Researcher: A tryptophan, the second of an adjacent pair, lies at the heart of this site on a DUF1033 family protein from Bacilli. The binder is a nanobody.

Target: MYEVIYMKADFEPWWMFEGWEEEVLSRQTFFDECHAMNFLEETLSNLRVKYKNESVKKNCFFAFWSENEKLSCEACSDDLQIYHGIILLFEGRPYSKWK

Starting nanobody: QVQLQESGGGLVQTGGSLRLSCKASGRTFSELVFAWSRQAPGKQREFVASIDEDGDSTYYSGSVKGRFTVSRDNAKETVYLQMNDLKPEDSAVYYCAAIDSSRFPIRRNDFEYWGRGTQVTVSS

In silico complex, binder last:
């Protein structure tokens, strides 16, 4: 079972810090790899139009951001950068081509 | 296995700076993700900062963001924590931690390898 996760957090999705599931905004589930990949590519294409900044890890973690999208942090000496994260999961784990 | 050795701790006045170092050995350095954690007497160990295997992605706890900077030097196989504007509440034993990037991510406190720590004491 494949999942395409969309999340917003003050960290890139590859960190997956404890409690990261609470930052998830949507989850799409697929039984078929081709449908999952098609949905992923459409999602990434849309985000690439909207955001100029992108980073990718292991072909299954994607981060998009704008430098102007930040949160105030009263307890910090700095603002928090907001990331739009995409995660491709297979069987509840980060997707790997070599199963 | 990975061996981690911290250094650079000491006594510093409020408002001062220190740079901690963590020397790593026993595995290919460029394949490791690192973190700094700290533990003050009578408190739980807390996450401070992390840096990915490429050095391009970093994260800081809110209590240190804007004051601390984590970095890495692959040629020296060393991770650094630059600590500026130090406060008494930063006093703790600072630990370096690492995990292989192939097993990352797991959890903040589930790093596989840990150093013995270095003491930082900030006087008022």

How do they meet?

Modeller: All structures here are computer models, and all binding effects are predictions drawn from them, not measurements. Numbering runs sequentially along each chain, without an antibody scheme. That tryptophan, target Trp15, belongs to a hydrophobic patch with Phe11, Trp14, Met16 and Phe17, which all three of the binder's CDR loops reach. Acidic residues in CDR2 pair with target Lys57, and the framework meets the target loop around Ser77.

Researcher: The first trial is Ser101Asp+Pro105Ile, in CDR3. The serine's backbone hydrogen-bonds to target Lys58, and the proline rests against target Trp14, Trp15, Met16 and Phe61. What's the likely effect?

Modeller: Likely a loss in binding, so the starting design remains the incumbent, the best so far. The aspartate only grazes target Lys58, and the isoleucine only brushes target Met16 and Glu18. Losing a rigid proline may reshape the loop, but this trial cannot separate the edits.

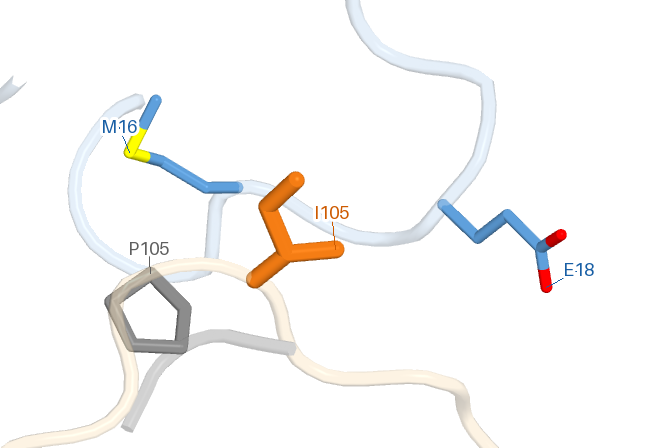
Pro105Ile near target Met16 and Glu18, with the old binder overlaid on the new pose, the old side chain gray, the new one orange and target residues blue. Dashes in these pictures mark polar contacts in a single prediction; the text counts only contacts that most of the models share.

Researcher: Asn109 in CDR3 has no steady target contact. How does Asn109His alter the interaction?

Modeller: It leaves the predicted interaction about the same and isn't kept. The histidine just grazes target Glu18, probably too lightly to matter.

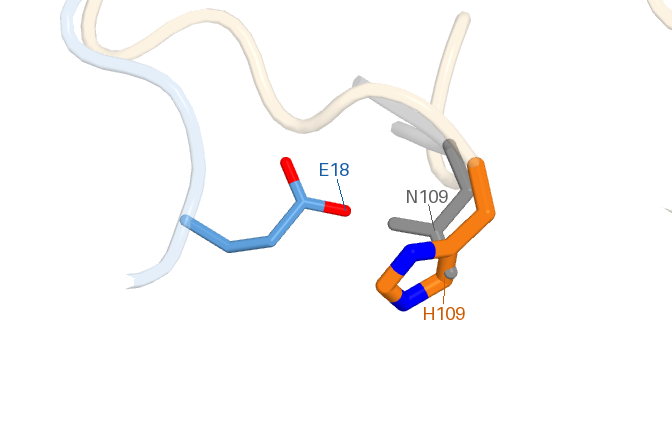
Asn109His beside target Glu18.

Researcher: Phe104 in CDR3 lies against target Trp14 and Trp15, with its backbone bonded to Lys58. Binder Pro105 touches both tryptophans, Met16 and Phe61. What's the effect of Phe104Leu+Pro105Ser?

Modeller: Negative, by prediction, so the incumbent stays. The leucine finds no steady contact, and the serine hardly reaches target Met16. The two rings probably covered the hydrophobic patch better, though either edit could be responsible.

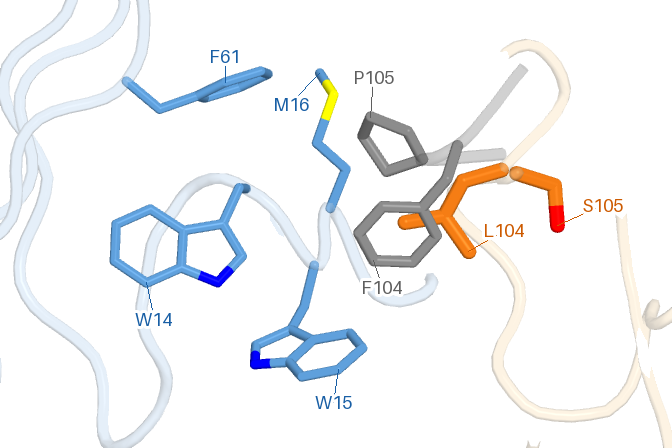
Phe104Leu+Pro105Ser with target Trp14, Trp15, Met16 and Phe61.

Researcher: Ile106 in CDR3 only brushes target Met16. What's the likely effect of Ile106Val?

Modeller: Likely no real change, and the isoleucine stays. The valine grazes target Trp15, and binder Asp54 loses its salt bridge to target Lys57. One marginal hydrophobic contact seems to replace another.

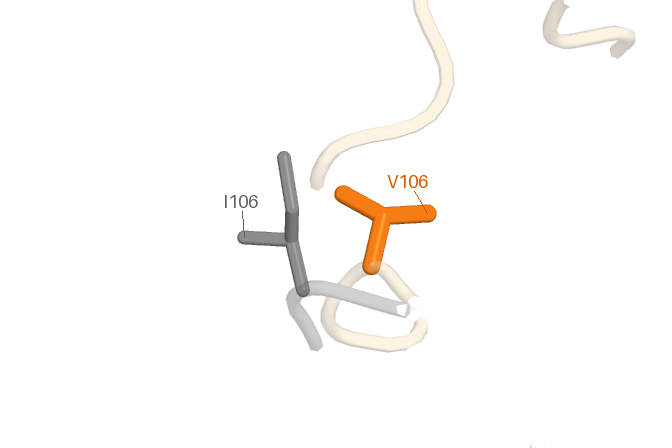
Ile106Val, with no target residue close enough to draw.

Researcher: Tyr59 in CDR2 hydrogen-bonds to target Asp10 and packs against it, Phe11 and Phe17. Binder Asn109 has no steady partner. How does Tyr59Phe+Asn109Lys alter the interaction?

Modeller: The predicted interaction is diminished, so neither is kept. The phenylalanine touches target Phe11, Trp15 and Phe17 but has no hydroxyl for Asp10, and the lysine makes no steady contact. The lost hydrogen bond is a plausible cause, although the edits came together and framework contacts also shift.

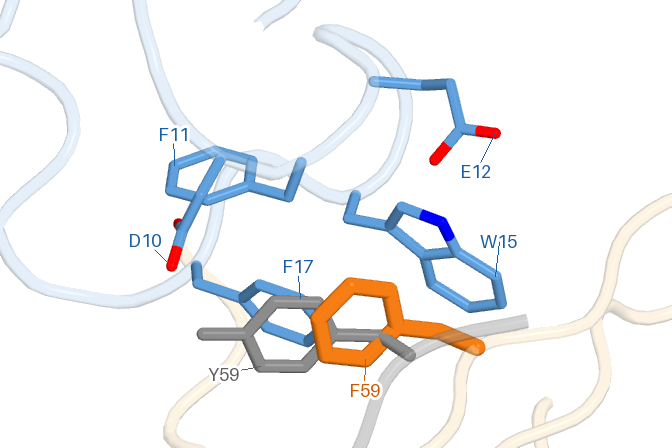
Tyr59Phe among target Asp10, Phe11, Glu12, Trp15 and Phe17.

Researcher: And Tyr59Ser alone, replacing that same partner of target Asp10, Phe11 and Phe17?

Modeller: Negative, as modelled, so the tyrosine stays. The serine touches target Trp15 and Phe17 but loses Asp10 and Phe11. A hydroxyl on so short a side chain apparently cannot span the same distance.

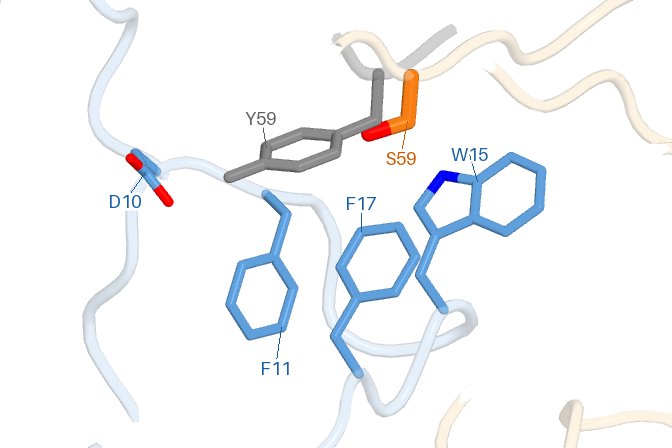
Tyr59Ser with target Asp10, Phe11, Trp15 and Phe17.

Researcher: Ser57 in CDR2 hydrogen-bonds to target Glu12, Trp14 and Trp15, and nestles against both tryptophans. What's the likely effect of Ser57Tyr?

Modeller: Likely no real change, so the incumbent holds. The tyrosine gives up those bonds and lies against target Trp14, Ser55 and Lys57. The new packing may offset the lost polar contacts.

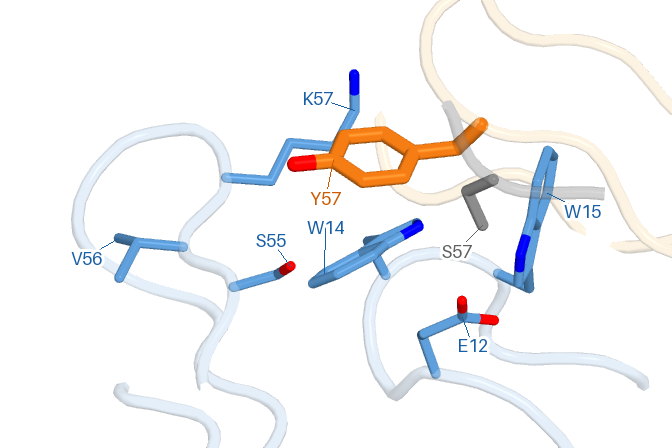
Ser57Tyr with target Glu12, Trp14, Trp15, Ser55, Val56 and Lys57.

Researcher: Arg108 in CDR3 leans on target Phe17. How does Arg108His alter the interaction?

Modeller: The predicted interaction is essentially unaltered, and the arginine stays. The histidine has no steady contact, which suggests the arginine's packing contributes little.

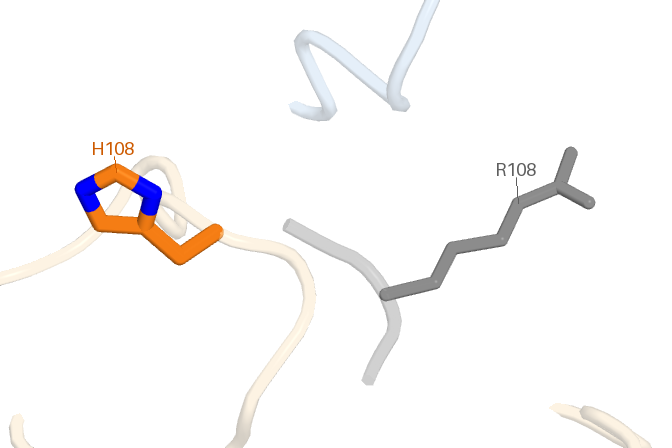
Arg108His, with the old binder overlaid on the new pose and no target residue near enough to draw.

Researcher: Val33 in CDR1 packs against target Trp15. What's the effect of Val33Ile?

Modeller: Positive, by prediction, and this becomes the incumbent. The isoleucine itself only grazes Trp15. Elsewhere, binder Glu53 gains a salt bridge to target Lys58, and binder Tyr59 reaches target Trp15. The backbone bond to target Ser77 passes from binder Lys65 to Gly62, while binder Ser57 loses target Glu12. The extra bulk may help indirectly, by changing how the nanobody sits.

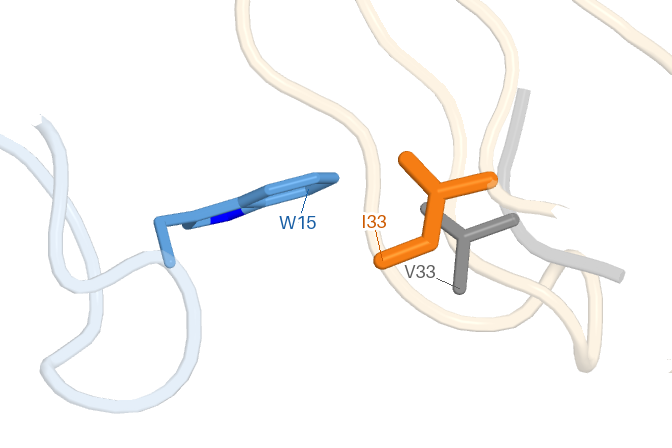
Val33Ile beside target Trp15.

Researcher: In that incumbent, Ile51 of CDR2 just brushes target Trp15. What's the likely effect of Ile51Met?

Modeller: Likely a loss in binding, so it is dropped. The methionine also only brushes Trp15, but the contacts just gained by binder Glu53, Tyr59 and Gly62 disappear, and several earlier ones return. It may undo the shift in seating.

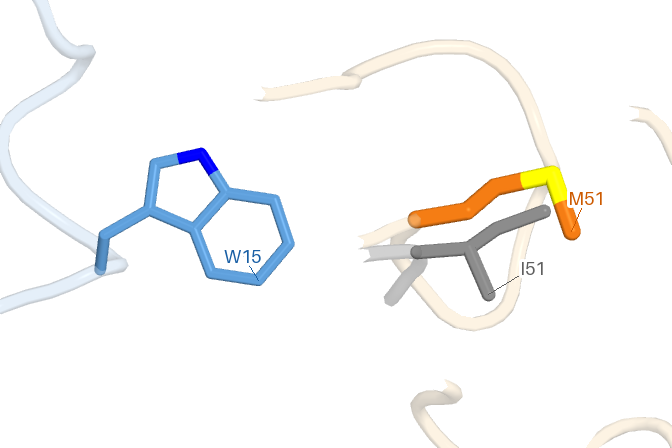
Ile51Met beside target Trp15.

Researcher: In the incumbent's pose, binder Phe104 sits against target Met16, Phe61 and Pro94. How does Phe104Tyr alter the interaction?

Modeller: The predicted interaction is enhanced, and the edit is carried forward. The tyrosine keeps all three contacts and adds a hydrogen bond to target Lys58. Its ring probably suits the hydrophobic surface while its hydroxyl serves the polar edge.

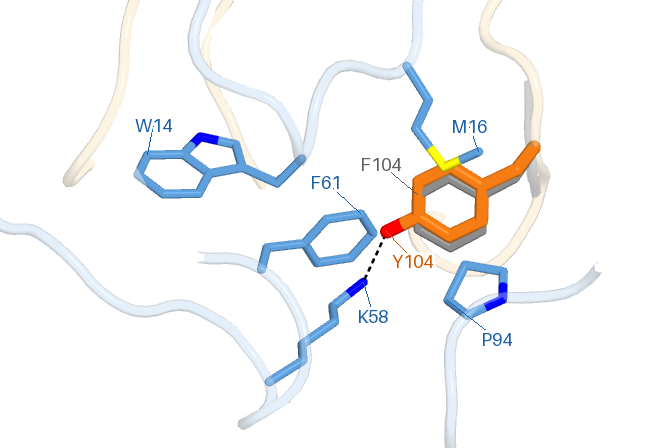
Phe104Tyr with target Trp14, Met16, Lys58, Phe61 and Pro94.

Researcher: Binder Pro105 now only skims target Met16, Phe17, Glu18 and Trp20. What does Pro105Ser do?

Modeller: Negative, and the predicted loss is large, so the proline stays. The serine has no steady contact. Such light contacts hardly explain the size of the loss, so I infer that proline's constrained backbone holds CDR3 in a useful shape.

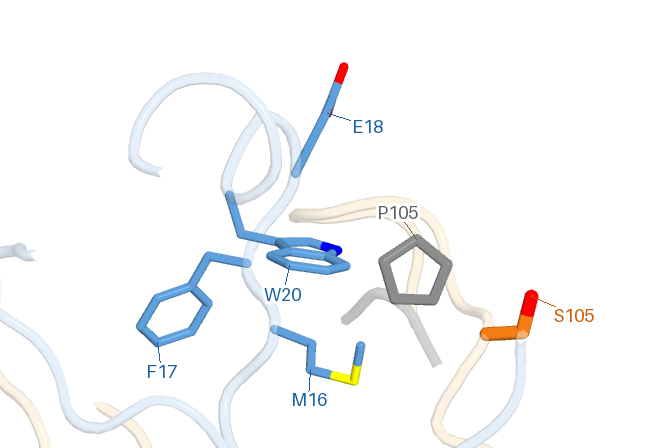
Pro105Ser with target Met16, Phe17, Glu18 and Trp20.

Researcher: Binder Tyr59 now bonds to target Asp10 and packs against it, Phe11, Trp15 and Phe17. What's the likely effect of Tyr59Asp?

Modeller: Likely a large loss in binding, and the incumbent stands. The complex cannot be placed reliably, so there are no new contacts to describe. Removing the ring and putting a negative charge near target Asp10 could both hurt.

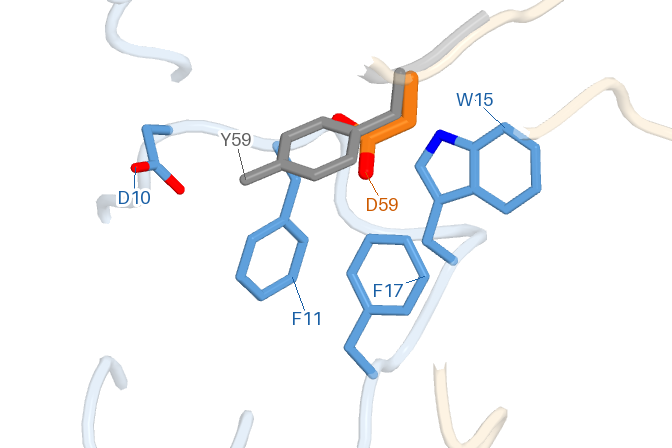
Tyr59Asp with target Asp10, Phe11, Trp15 and Phe17.

Researcher: How does Tyr59Arg alter the interaction, given the same tyrosine contacts with target Asp10 and the aromatic patch?

Modeller: The predicted interaction is greatly diminished, and the tyrosine stays. Again the pose is too uncertain to read. Arginine could in principle pair with Asp10, so a complementary charge seems no substitute for tyrosine's ring and hydroxyl.

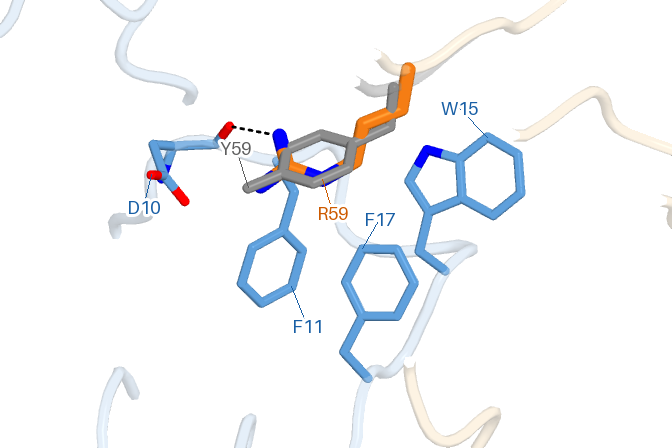
Tyr59Arg with target Asp10, Phe11, Trp15 and Phe17.

Researcher: Asp54 in CDR2 forms a salt bridge with target Lys57, while Arg103 in CDR3 has no steady contact. What's the effect of Asp54Gly+Arg103Val?

Modeller: Positive, as computed, and both edits join the incumbent. Neither new residue makes a steady contact, and binder Asp52 stops packing against target Lys57, though their salt bridge remains. The contacts don't explain the gain, and neither edit can be credited alone.

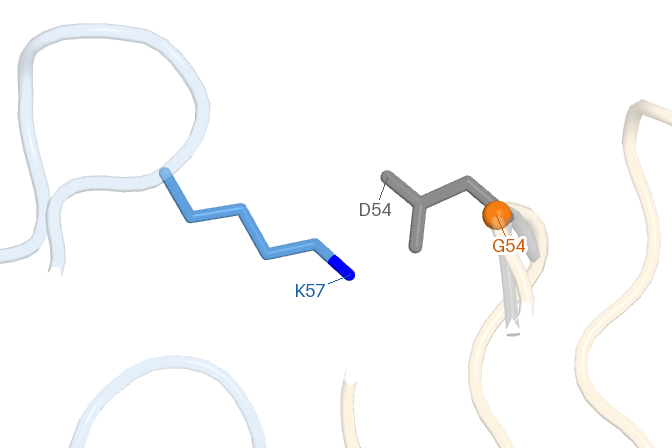
Asp54Gly beside target Lys57.

Researcher: Binder Ser57 now hydrogen-bonds to target Trp14 and Trp15 and rests against Trp14. What's the likely effect of Ser57Met?

Modeller: Likely a large loss in binding, so the serine stays. The methionine still touches Trp14 but makes neither bond, and binder Tyr59 loses its hold on target Asp10. Tyrosine at position 57 also gave up the serine's bonds and was tolerated in an earlier incumbent, so the broken bond to Asp10 may be the important difference.

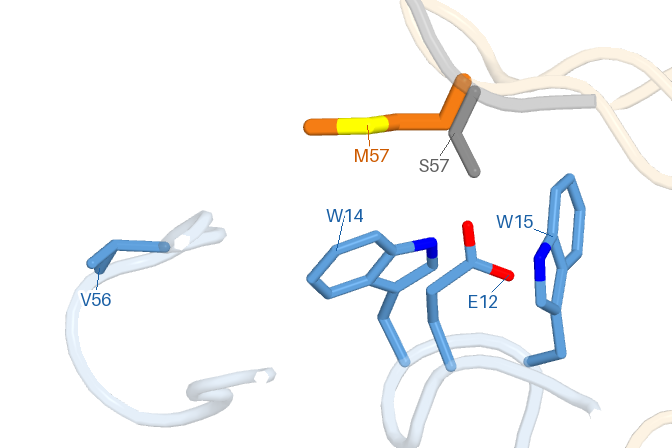
Ser57Met with target Glu12, Trp14, Trp15 and Val56.

Researcher: Binder Ser101 bonds through its backbone to target Lys58. How does Ser101Ala alter the interaction?

Modeller: It leaves the predicted interaction much as it was and isn't adopted. The alanine keeps the bond, presumably because that needs no side-chain hydroxyl.

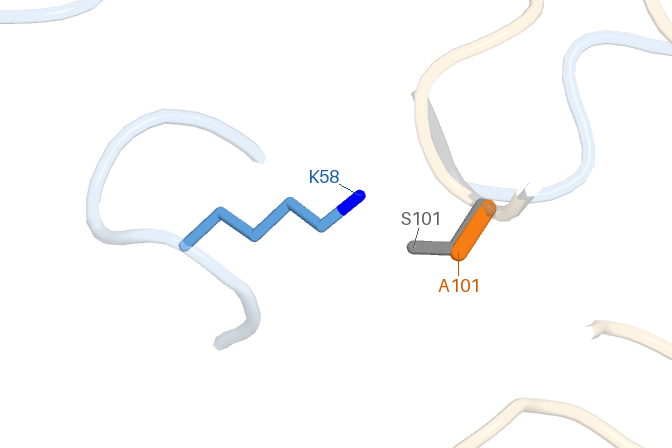
Ser101Ala beside target Lys58.

Researcher: Take Ser101Ala+Tyr104Lys. Both old residues bond to target Lys58, and the tyrosine also covers target Met16, Phe61 and Pro94. In a word?

Modeller: Negative, by prediction, so the incumbent holds. The new lysine touches target Met16 and bonds to the backbone of Trp14, but loses Phe61, Pro94 and Lys58. The alanine has no steady contact. Since Ser101Ala alone is predicted to be neutral, replacing the tyrosine is the likelier cause.

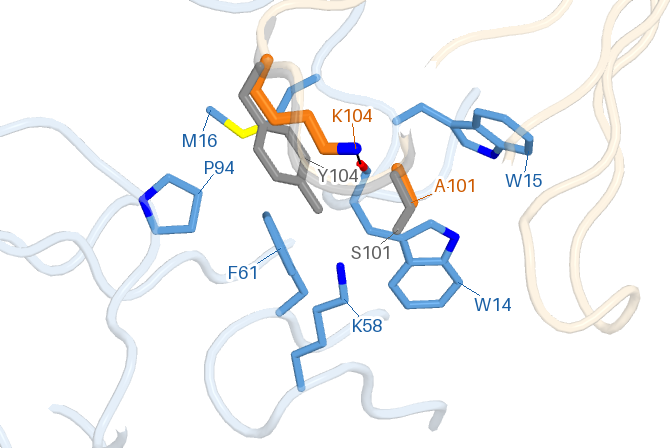
Ser101Ala+Tyr104Lys with target Trp14, Trp15, Met16, Lys58, Phe61 and Pro94.

Researcher: What's the likely effect of Tyr104Gln alone, starting from those same contacts with target Met16, Lys58, Phe61 and Pro94?

Modeller: Likely a loss in binding, and it isn't kept. The glutamine retains only Met16, and binder Ser101 loses its bond to target Lys58. A flexible polar side chain apparently cannot replace the ring's broad surface.

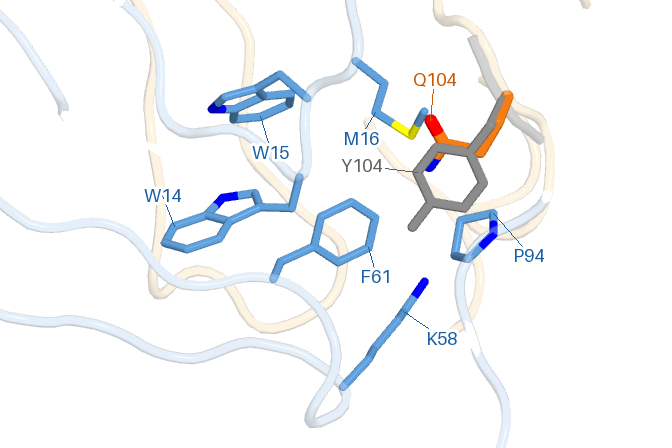
Tyr104Gln with target Trp14, Trp15, Met16, Lys58, Phe61 and Pro94.

Researcher: Which design comes out best overall?

Modeller: The one carrying Val33Ile+Asp54Gly+Arg103Val+Phe104Tyr. It is predicted to bind far better than the starting design, and its interface is modelled with confidence.

Final nanobody: QVQLQESGGGLVQTGGSLRLSCKASGRTFSELIFAWSRQAPGKQREFVASIDEGGDSTYYSGSVKGRFTVSRDNAKETVYLQMNDLKPEDSAVYYCAAIDSSVYPIRRNDFEYWGRGTQVTVSS

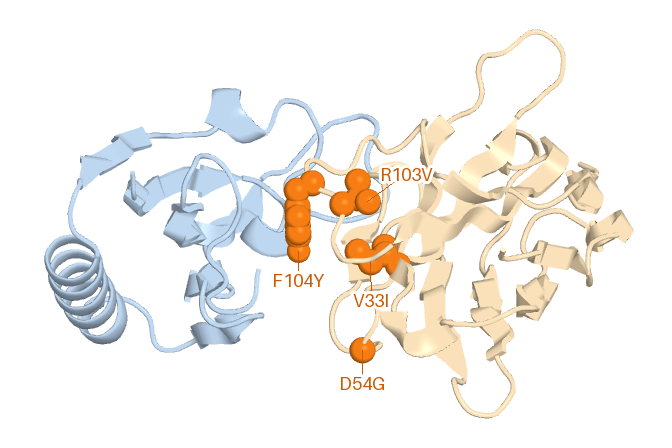
The whole final complex, with the target pale blue, the binder pale orange and the side chains that differ from the start as orange spheres.

Researcher: So what does this target want from a binder?

Modeller: The predictions favor two tyrosines, each combining ring packing with a hydrogen bond. Binder Tyr59 covers target Phe11, Trp15 and Phe17 while bonding to Asp10. Binder Tyr104 covers target Met16, Phe61 and Pro94 while bonding to Lys58.

In support, they favor proline at binder position 105, probably for loop shape, and isoleucines at 33 and 51, perhaps for seating. Serine at 57 suits the target's tryptophan pair, and glycine at 54 with valine at 103 is favored as a combination. Around this core, binder Asp52 and Glu53 pair with the target's lysines, binder Ile106 and Arg107 lie along target Trp15 to Glu18, and the framework meets target Ser77.

The predictions argue against small or charged residues at binder position 59, flexible polar ones at 104, methionine at 51 or 57, and replacing Pro105. The single edits at 101, 106, 108 and 109 make little computed difference. Above all, the predictions favor keeping both tyrosines and the residues that appear to position them, even those that scarcely touch the target.